The nanobody covers a mostly helical surface on a phage related protein from Bartonella. The target's N-terminal helix and helices from further along its chain form a patch of alanines, leucines and other nonpolar residues, interspersed with charged and polar side chains.

Target sequence: MTKQQETIALKAYERLQELFAVKADGEVIATAMRILSCGLKISQNSDDEGMSLAYGMALETVSEWALIETVKRILRGEEKTISETFFPTTCEFVRLCRDLEEGLLTTANLVRKAVLNTQAKTVKQQERRENVIPLTKTAS

Starting nanobody (VHH) sequence: QVQLVESGGGLVQPGRSLRLSCAASGYISGLLLMAWYRQAPGKQRELVASILYGGSAEYADSVKGRFTISRDNGKNTVYLQMNSLKPEDTAVYYCNVGLGEYWGQGTQVTVSS

Predicted complex (target, then binder):
Amino acid sequence: MTKQQETIALKAYERLQELFAVKADGEVIATAMRILSCGLKISQNSDDEGMSLAYGMALETVSEWALIETVKRILRGEEKTISETFFPTTCEFVRLCRDLEEGLLTTANLVRKAVLNTQAKTVKQQERRENVIPLTKTAS
Amino acid sequence: QVQLVESGGGLVQPGRSLRLSCAASGYISGLLLMAWYRQAPGKQRELVASILYGGSAEYADSVKGRFTISRDNGKNTVYLQMNSLKPEDTAVYYCNVGLGEYWGQGTQVTVSS
């Protein structure tokens, strides 16, 4: 891995943490639900106010980015574990958002740890070359 | 497996613009980070720009303000908009994913009078 690739890898983890720190607020959640309702059917007999409260409570801890990206993925038919016809349940919606966040963070963190391990080995090798005095055969 | 198809290179005059595209096929976890590199004759391959799945971008100092990287996650495609091209930008441009694991075939960009 090149030095440039190492820098990118270390920055990627930090940038994802920053991105996921911005949590979805009630207005973004309400907008996401309205958009999904245009493309998906809702099971009948749920009141609108009760649904807004339930989804608001379920989604308030996910990032705004993950919410928006998940909506796009659902509408594009890219989420194969849920219905393409019916609105996802609160549990399904939260799971999709969190799986997206956790998948990206886990991948970036594994790469970050591998880069840090490689850098630590390189420093130790340089210290060995600069500081280690080879033993001579006459020094017995 | 990931396959990368680059397009958009060509011969242009200084000061003009080009837009490079790279369409990737494969699983989404391999597409966390997409990047453009370039290699001029006799030089080492160097990073031009990179972009995360979430849209955060980084640029080499030599291209900041002139080049813009973007991506379309629905199409698994990364773009490089290159404005105000200079002769020094002449190189083969490569699409990269997986931090060097997968490379495209390269597309030639030549900037000369």

All structures here, and all calls on whether binding improves, worsens or holds steady, come from computation rather than measurement. Residues are numbered sequentially along each chain, not by an antibody scheme. Each mutant is built on and compared with the current lead, the best design so far. At first that is the starting nanobody, which has no reliably predicted binding mode.

## Mutant 1: L32->K + Y53->F

With L32->K + Y53->F, the nanobody ranks lower than the start. The CDR1 substitution puts a charge in place of an aliphatic side chain, while the CDR2 substitution removes a hydroxyl and keeps the ring. Neither design docks convincingly, so contacts cannot explain the difference.

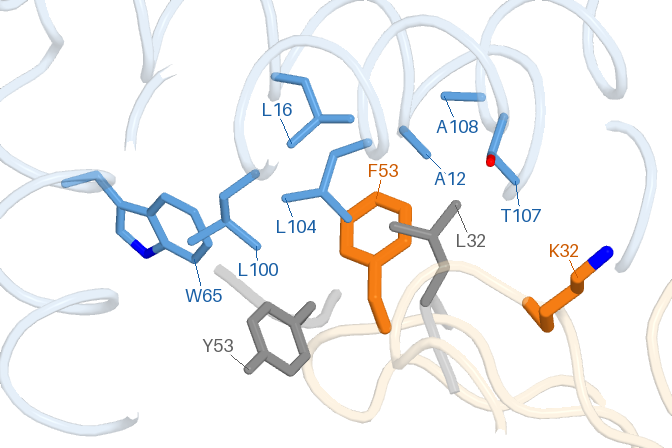
Binder L32->K + Y53->F with target A12, L16, W65 and L104; old side chains are gray, new ones orange and target residues blue. Only one of the repeated predictions is pictured each time, with dashes for its possible hydrogen bonds; the text follows the consensus of the predictions, so the two can differ.

## Mutant 2: L32->R + L99->Q

Predicted affinity decreases with L32->R + L99->Q. Leucines in the binder's CDR1 and CDR3 become charged and polar, respectively. Losing nonpolar surface may hurt, but the placement is too uncertain to tie this to any contact.

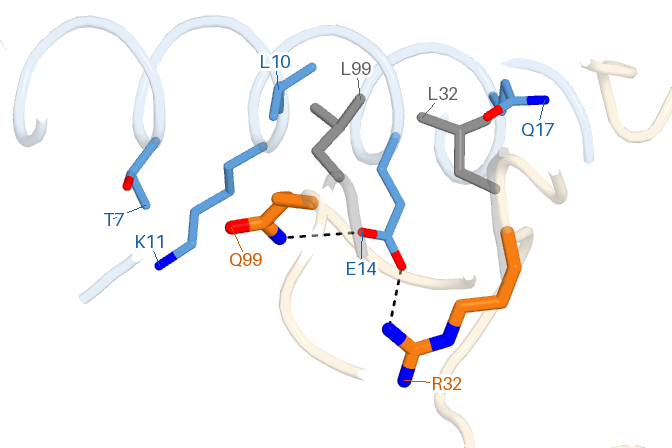
Binder L32->R + L99->Q with target T7, L10, K11, E14 and Q17, the old binder overlaid on the new pose.

## Mutant 3: I28->E + Y53->G

The pair I28->E + Y53->G is predicted to weaken binding. It adds an acid to CDR1 and strips a side chain from CDR2, probably making that loop more flexible. Again there is no dependable complex from which to read a cause.

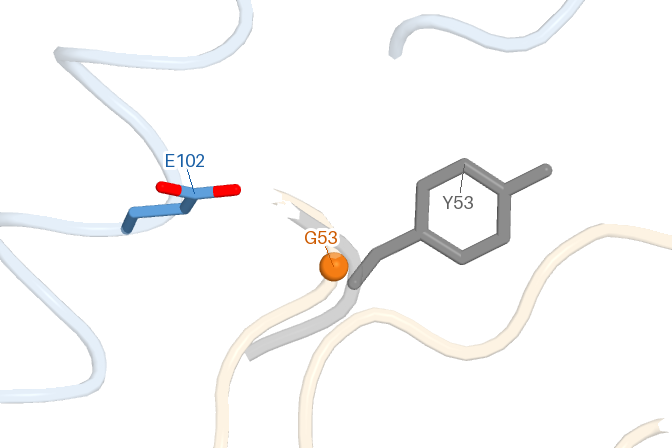
Binder Y53->G with target E102, the old binder overlaid on the new pose.

## Mutant 4: Y53->Q + G54->K

Making Y53->Q + G54->K lowers the ranking, so the starting nanobody remains the current lead. Neighbouring CDR2 positions now carry flexible, hydrophilic side chains. The binder still finds no well-defined orientation, which leaves the reason open.

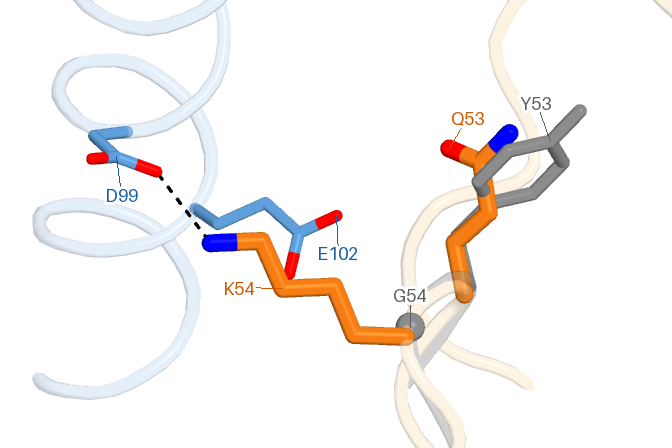
Binder Y53->Q + G54->K with target D99 and E102, the old binder overlaid on the new pose.

## Mutant 5: Y53->V + L99->F

With Y53->V + L99->F, predicted affinity increases sharply, and this mutant becomes the current lead. A credible complex now appears. Binder V53 rests against target W65 and L104, while binder F99 lies against target M1, I8, A9 and V111.

Both sites are nonpolar. A compact valine plausibly fits beside the bulky tryptophan, and a phenyl ring offers a broad face to the smaller residues at the other site. Since the substitutions arrive together, neither can claim the gain alone.

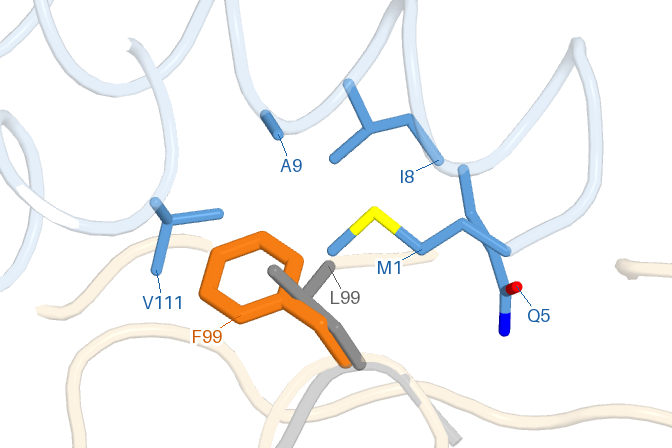
Binder L99->F with target M1, Q5, I8, A9 and V111.

## Mutant 6: L31->A + G98->N

The L31->A + G98->N mutant ranks lower and is set aside. Neither original residue has a consistent contact with the target. Afterwards, binder A31 grazes target L104, binder N98 grazes target T107, and binder L32 gains packing against target A12. These additions do not explain a decline. One possibility is that the binder's L31 helps support the shape of CDR1.

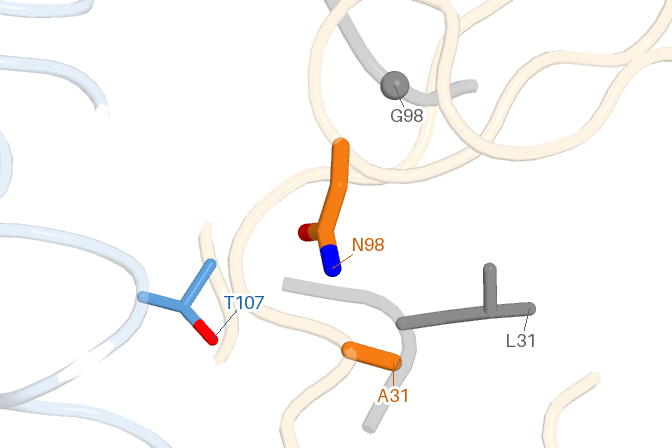
Binder L31->A + G98->N with target T107.

## Mutant 7: L32->F + G98->N

Combining L32->F + G98->N is predicted to strengthen binding, and both substitutions are carried forward. Binder L32 sits against target L16, T107 and A108; phenylalanine keeps those partners and also reaches A12 and V111. Binder N98 only brushes target T107 and V111.

The pose shifts as well. Binder Y27 now leans on target R73 and hydrogen bonds to target E79, and binder I28 meets target E69. In exchange, binder L33 leaves target I8 and binder F99 leaves target V111.

G98->N also appears in the lower-ranked mutant 6, so the larger ring spanning the nonpolar patch is the likelier source of the gain, although it is never tested alone.

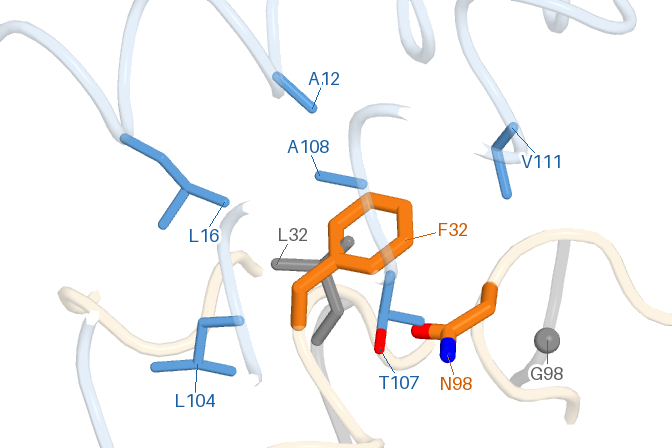
Binder L32->F + G98->N with target A12, L16, L104, T107, A108 and V111.

## Mutant 8: L52->H + G54->R

Predicted affinity drops steeply with L52->H + G54->R. In the current lead, binder L52 packs against target A12 and R15, and binder G54 lightly touches target L19 and W65. The mutant can no longer be placed reliably. Histidine may be a poor replacement for leucine's nonpolar packing, and the new arginine could be repelled by target R15.

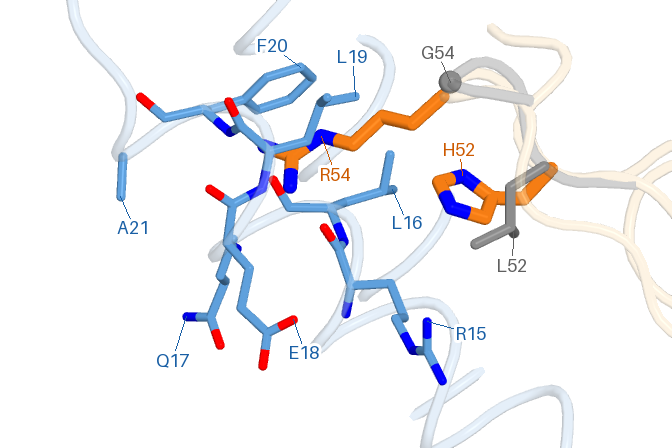
Binder L52->H + G54->R overlaid on the earlier pose, with target residues R15 through A21.

## Mutant 9: G30->R + G54->K

The G30->R + G54->K mutant ranks far lower. Binder G30 skims target T107 in the current lead, as binder G54 does target L19 and W65. With long cationic side chains at both positions, the defined binding mode disappears. Crowding, altered loop geometry and positive charge near target R15 are all plausible causes.

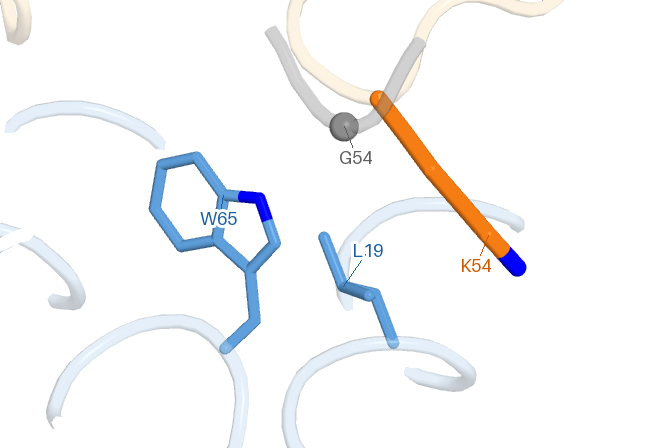
Binder G54->K with target L19 and W65.

## Mutant 10: F32->I + G54->L

Introducing F32->I + G54->L is predicted to weaken binding greatly. No trustworthy pose remains. The smaller, beta-branched isoleucine probably cannot span target A12, L16, T107, A108 and V111 as binder F32 does. Leucine at binder position 54 might look suited to target L19 and W65, but it does not rescue this pair.

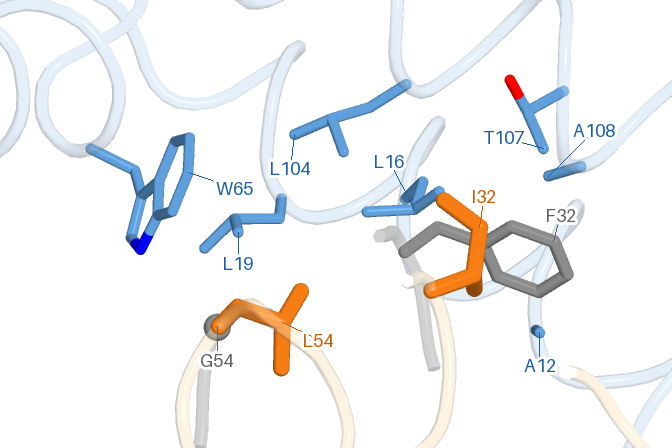
Binder F32->I + G54->L with target residues including A12, L16, L19, W65 and A108.

## Mutant 11: I28->K + S29->W

Predicted affinity is essentially unchanged by I28->K + S29->W, and the current lead stays. Binder I28 contacts target E69, R73 and L100, whereas K28 has no stable partner. Binder S29 sits on target G103 and makes hydrogen bonds involving backbone atoms with target L104 and T107; W29 merely brushes G103. Binder Y27 also loses target R73 and E79.

The contacts do not explain why so much can be lost at so little cost. This stretch of CDR1 may contribute less than its appearance suggests.

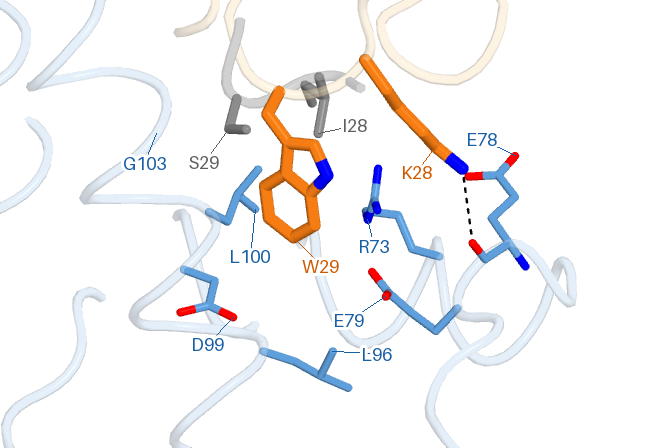
Binder I28->K + S29->W with target residues including R73, E79, L100 and G103.

## Mutant 12: F32->Y + F99->Y

With F32->Y + F99->Y, the design ranks much lower. Most packing survives, but binder Y32 lacks the contact with target V111, binder Y99 lacks the one with target Q5, and the salt bridge from binder D72 to target R76 is gone.

Each ring gains only a hydroxyl. Burying that group without a hydrogen-bond partner is costly, so a reasonable inference is that at least one of these largely nonpolar sites cannot accommodate it.

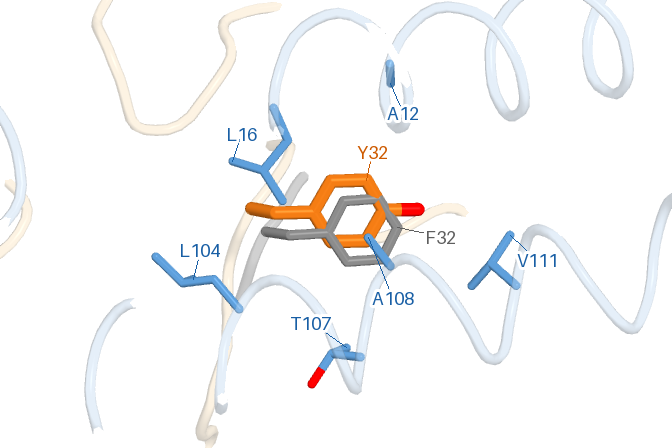
Binder F32->Y with target A12, L16, L104, T107, A108 and V111.

## Mutant 13: V53->F + F99->L

The substitutions V53->F + F99->L bring a large decrease in predicted affinity. Docking becomes uncertain, whereas the current lead holds binder V53 against target W65 and L104, and binder F99 against target M1, Q5, I8 and A9.

Both positions stay hydrophobic, but they return to the starting arrangement of a ring at 53 and leucine at 99. Together with mutant 5, this suggests that size and shape matter as well as hydrophobicity.

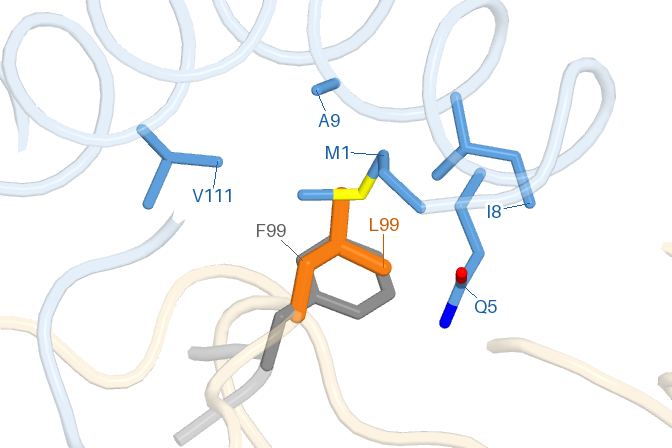
Binder F99->L with target M1, Q5, I8, A9 and V111.

## Mutant 14: S29->G + L52->T

Binding is predicted to be far weaker with S29->G + L52->T. Binder G29 gives up serine's contacts with target G103, L104 and T107. Binder Y27 also loses target R73 and E79, and binder I28 loses target E69. In CDR2, T52 keeps target A12 but no longer reaches target R15.

Mutant 11 sheds similar CDR1 contacts without a clear penalty, which casts suspicion on the shorter, more polar threonine. Extra flexibility from glycine could also contribute.

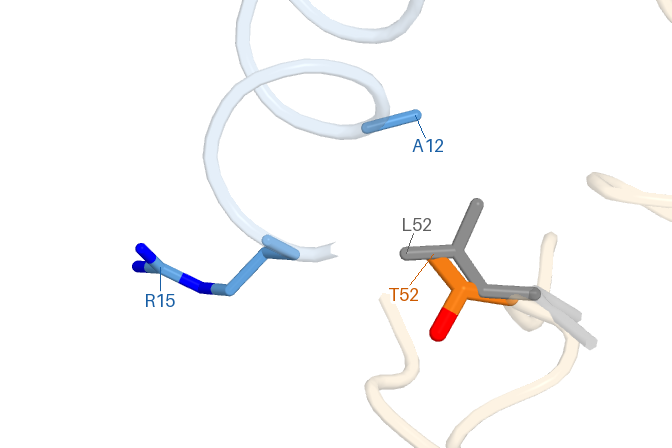
Binder L52->T with target A12 and R15.

## Mutant 15: G30->S + G54->D

The G30->S + G54->D mutant ranks higher and takes over as the current lead. Binder S30 only skims target T107, as glycine does. Binder D54 replaces glycine's glancing contacts with a salt bridge to target R15 and packing against target L19.

Elsewhere, binder Y37 and N98 gain packing against target Q5 and V111, respectively. Binder F99 loses target M1, and binder D72 loses its salt bridge to target R76.

Charge pairing with target R15 is an appealing explanation, consistent with the lower rankings of mutants carrying lysine, arginine or leucine at binder position 54. A contribution from S30 cannot be excluded.

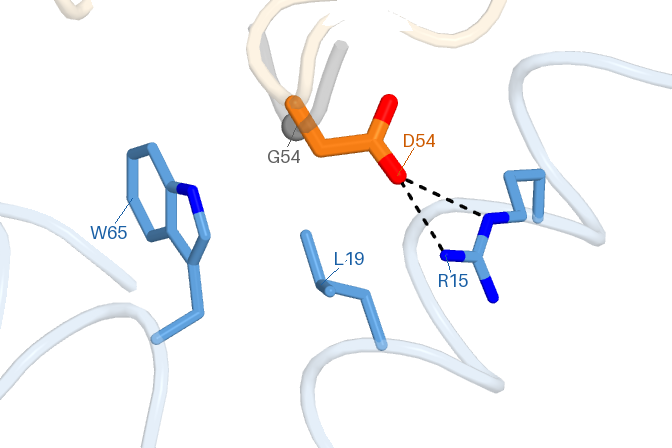
Binder G54->D with target R15, L19 and W65.

## Mutant 16: L52->E + F99->Q

Predicted affinity falls sharply with L52->E + F99->Q. Binder L52 covers target A12 and R15 in the current lead, and binder F99 covers target Q5, I8 and A9. Making both polar leaves no convincing complex, probably because hydrophobic packing is lost. Offering another acid near target R15 is not enough to compensate.

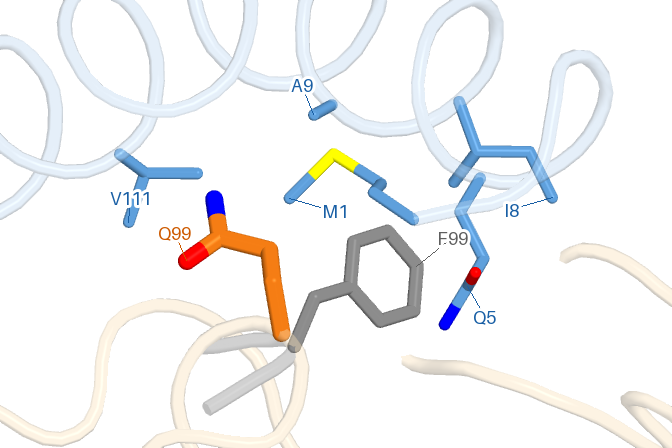
Binder F99->Q overlaid on the earlier pose, with target M1, Q5, I8, A9 and V111.

## Mutant 17: S30->I + D54->I

With S30->I + D54->I, the nanobody ranks far lower, and the current lead is retained. The mutant has no reliable placement. Isoleucine cannot reproduce the salt bridge from binder D54 to target R15, and it may be too bulky where binder S30 grazes target T107. Either or both could be responsible.

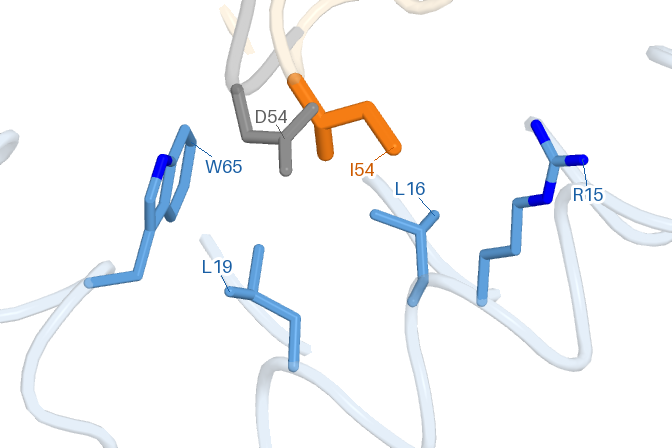
Binder D54->I with target R15, L16, L19 and W65.

## The resulting design

The best design overall is mutant 15, which carries G30->S + L32->F + Y53->V + G54->D + G98->N + L99->F. It ranks far above the start and has a confidently predicted interface.

Final sequence: QVQLVESGGGLVQPGRSLRLSCAASGYISSLFLMAWYRQAPGKQRELVASILVDGSAEYADSVKGRFTISRDNGKNTVYLQMNSLKPEDTAVYYCNVNFGEYWGQGTQVTVSS

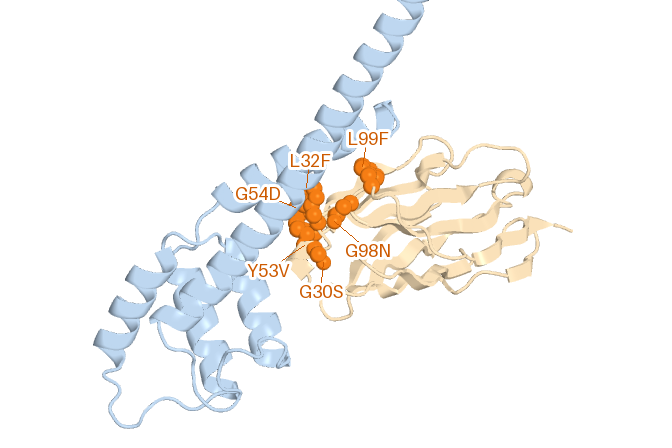
The whole final complex, with the target pale blue, the binder pale orange and side chains that differ from the start as orange spheres.

## What this target wants from a binder

The predictions favor a closely fitted hydrophobic core. That means phenylalanine at binder position 32 against target A12, L16, T107 and A108, and another at 99 against target Q5, I8 and A9. In CDR2, they favor a compact valine at 53 against target W65 and L104, and leucine at 52 against target A12 and R15.

Around that core, they favor polar partners, notably aspartate at binder position 54 for target R15. In the final model, binder S56 also hydrogen bonds to that arginine, binder E58 forms a salt bridge with target K11, and binder N98 rests on target V111. Framework residues Y37 and L47 meet target Q5 and Q4, respectively. Binder residues 27 to 29 touch the target too, but 28 and 29 tolerate at least one drastic pair of replacements.

The changes to avoid, each inferred from paired substitutions, are polar or charged side chains at binder positions 32, 52 and 99, including tyrosines in place of the two phenylalanines. The predictions also disfavor trading those rings for aliphatic residues, putting a ring at 53, adding bulk at 30, or placing a cationic or large nonpolar side chain at 54.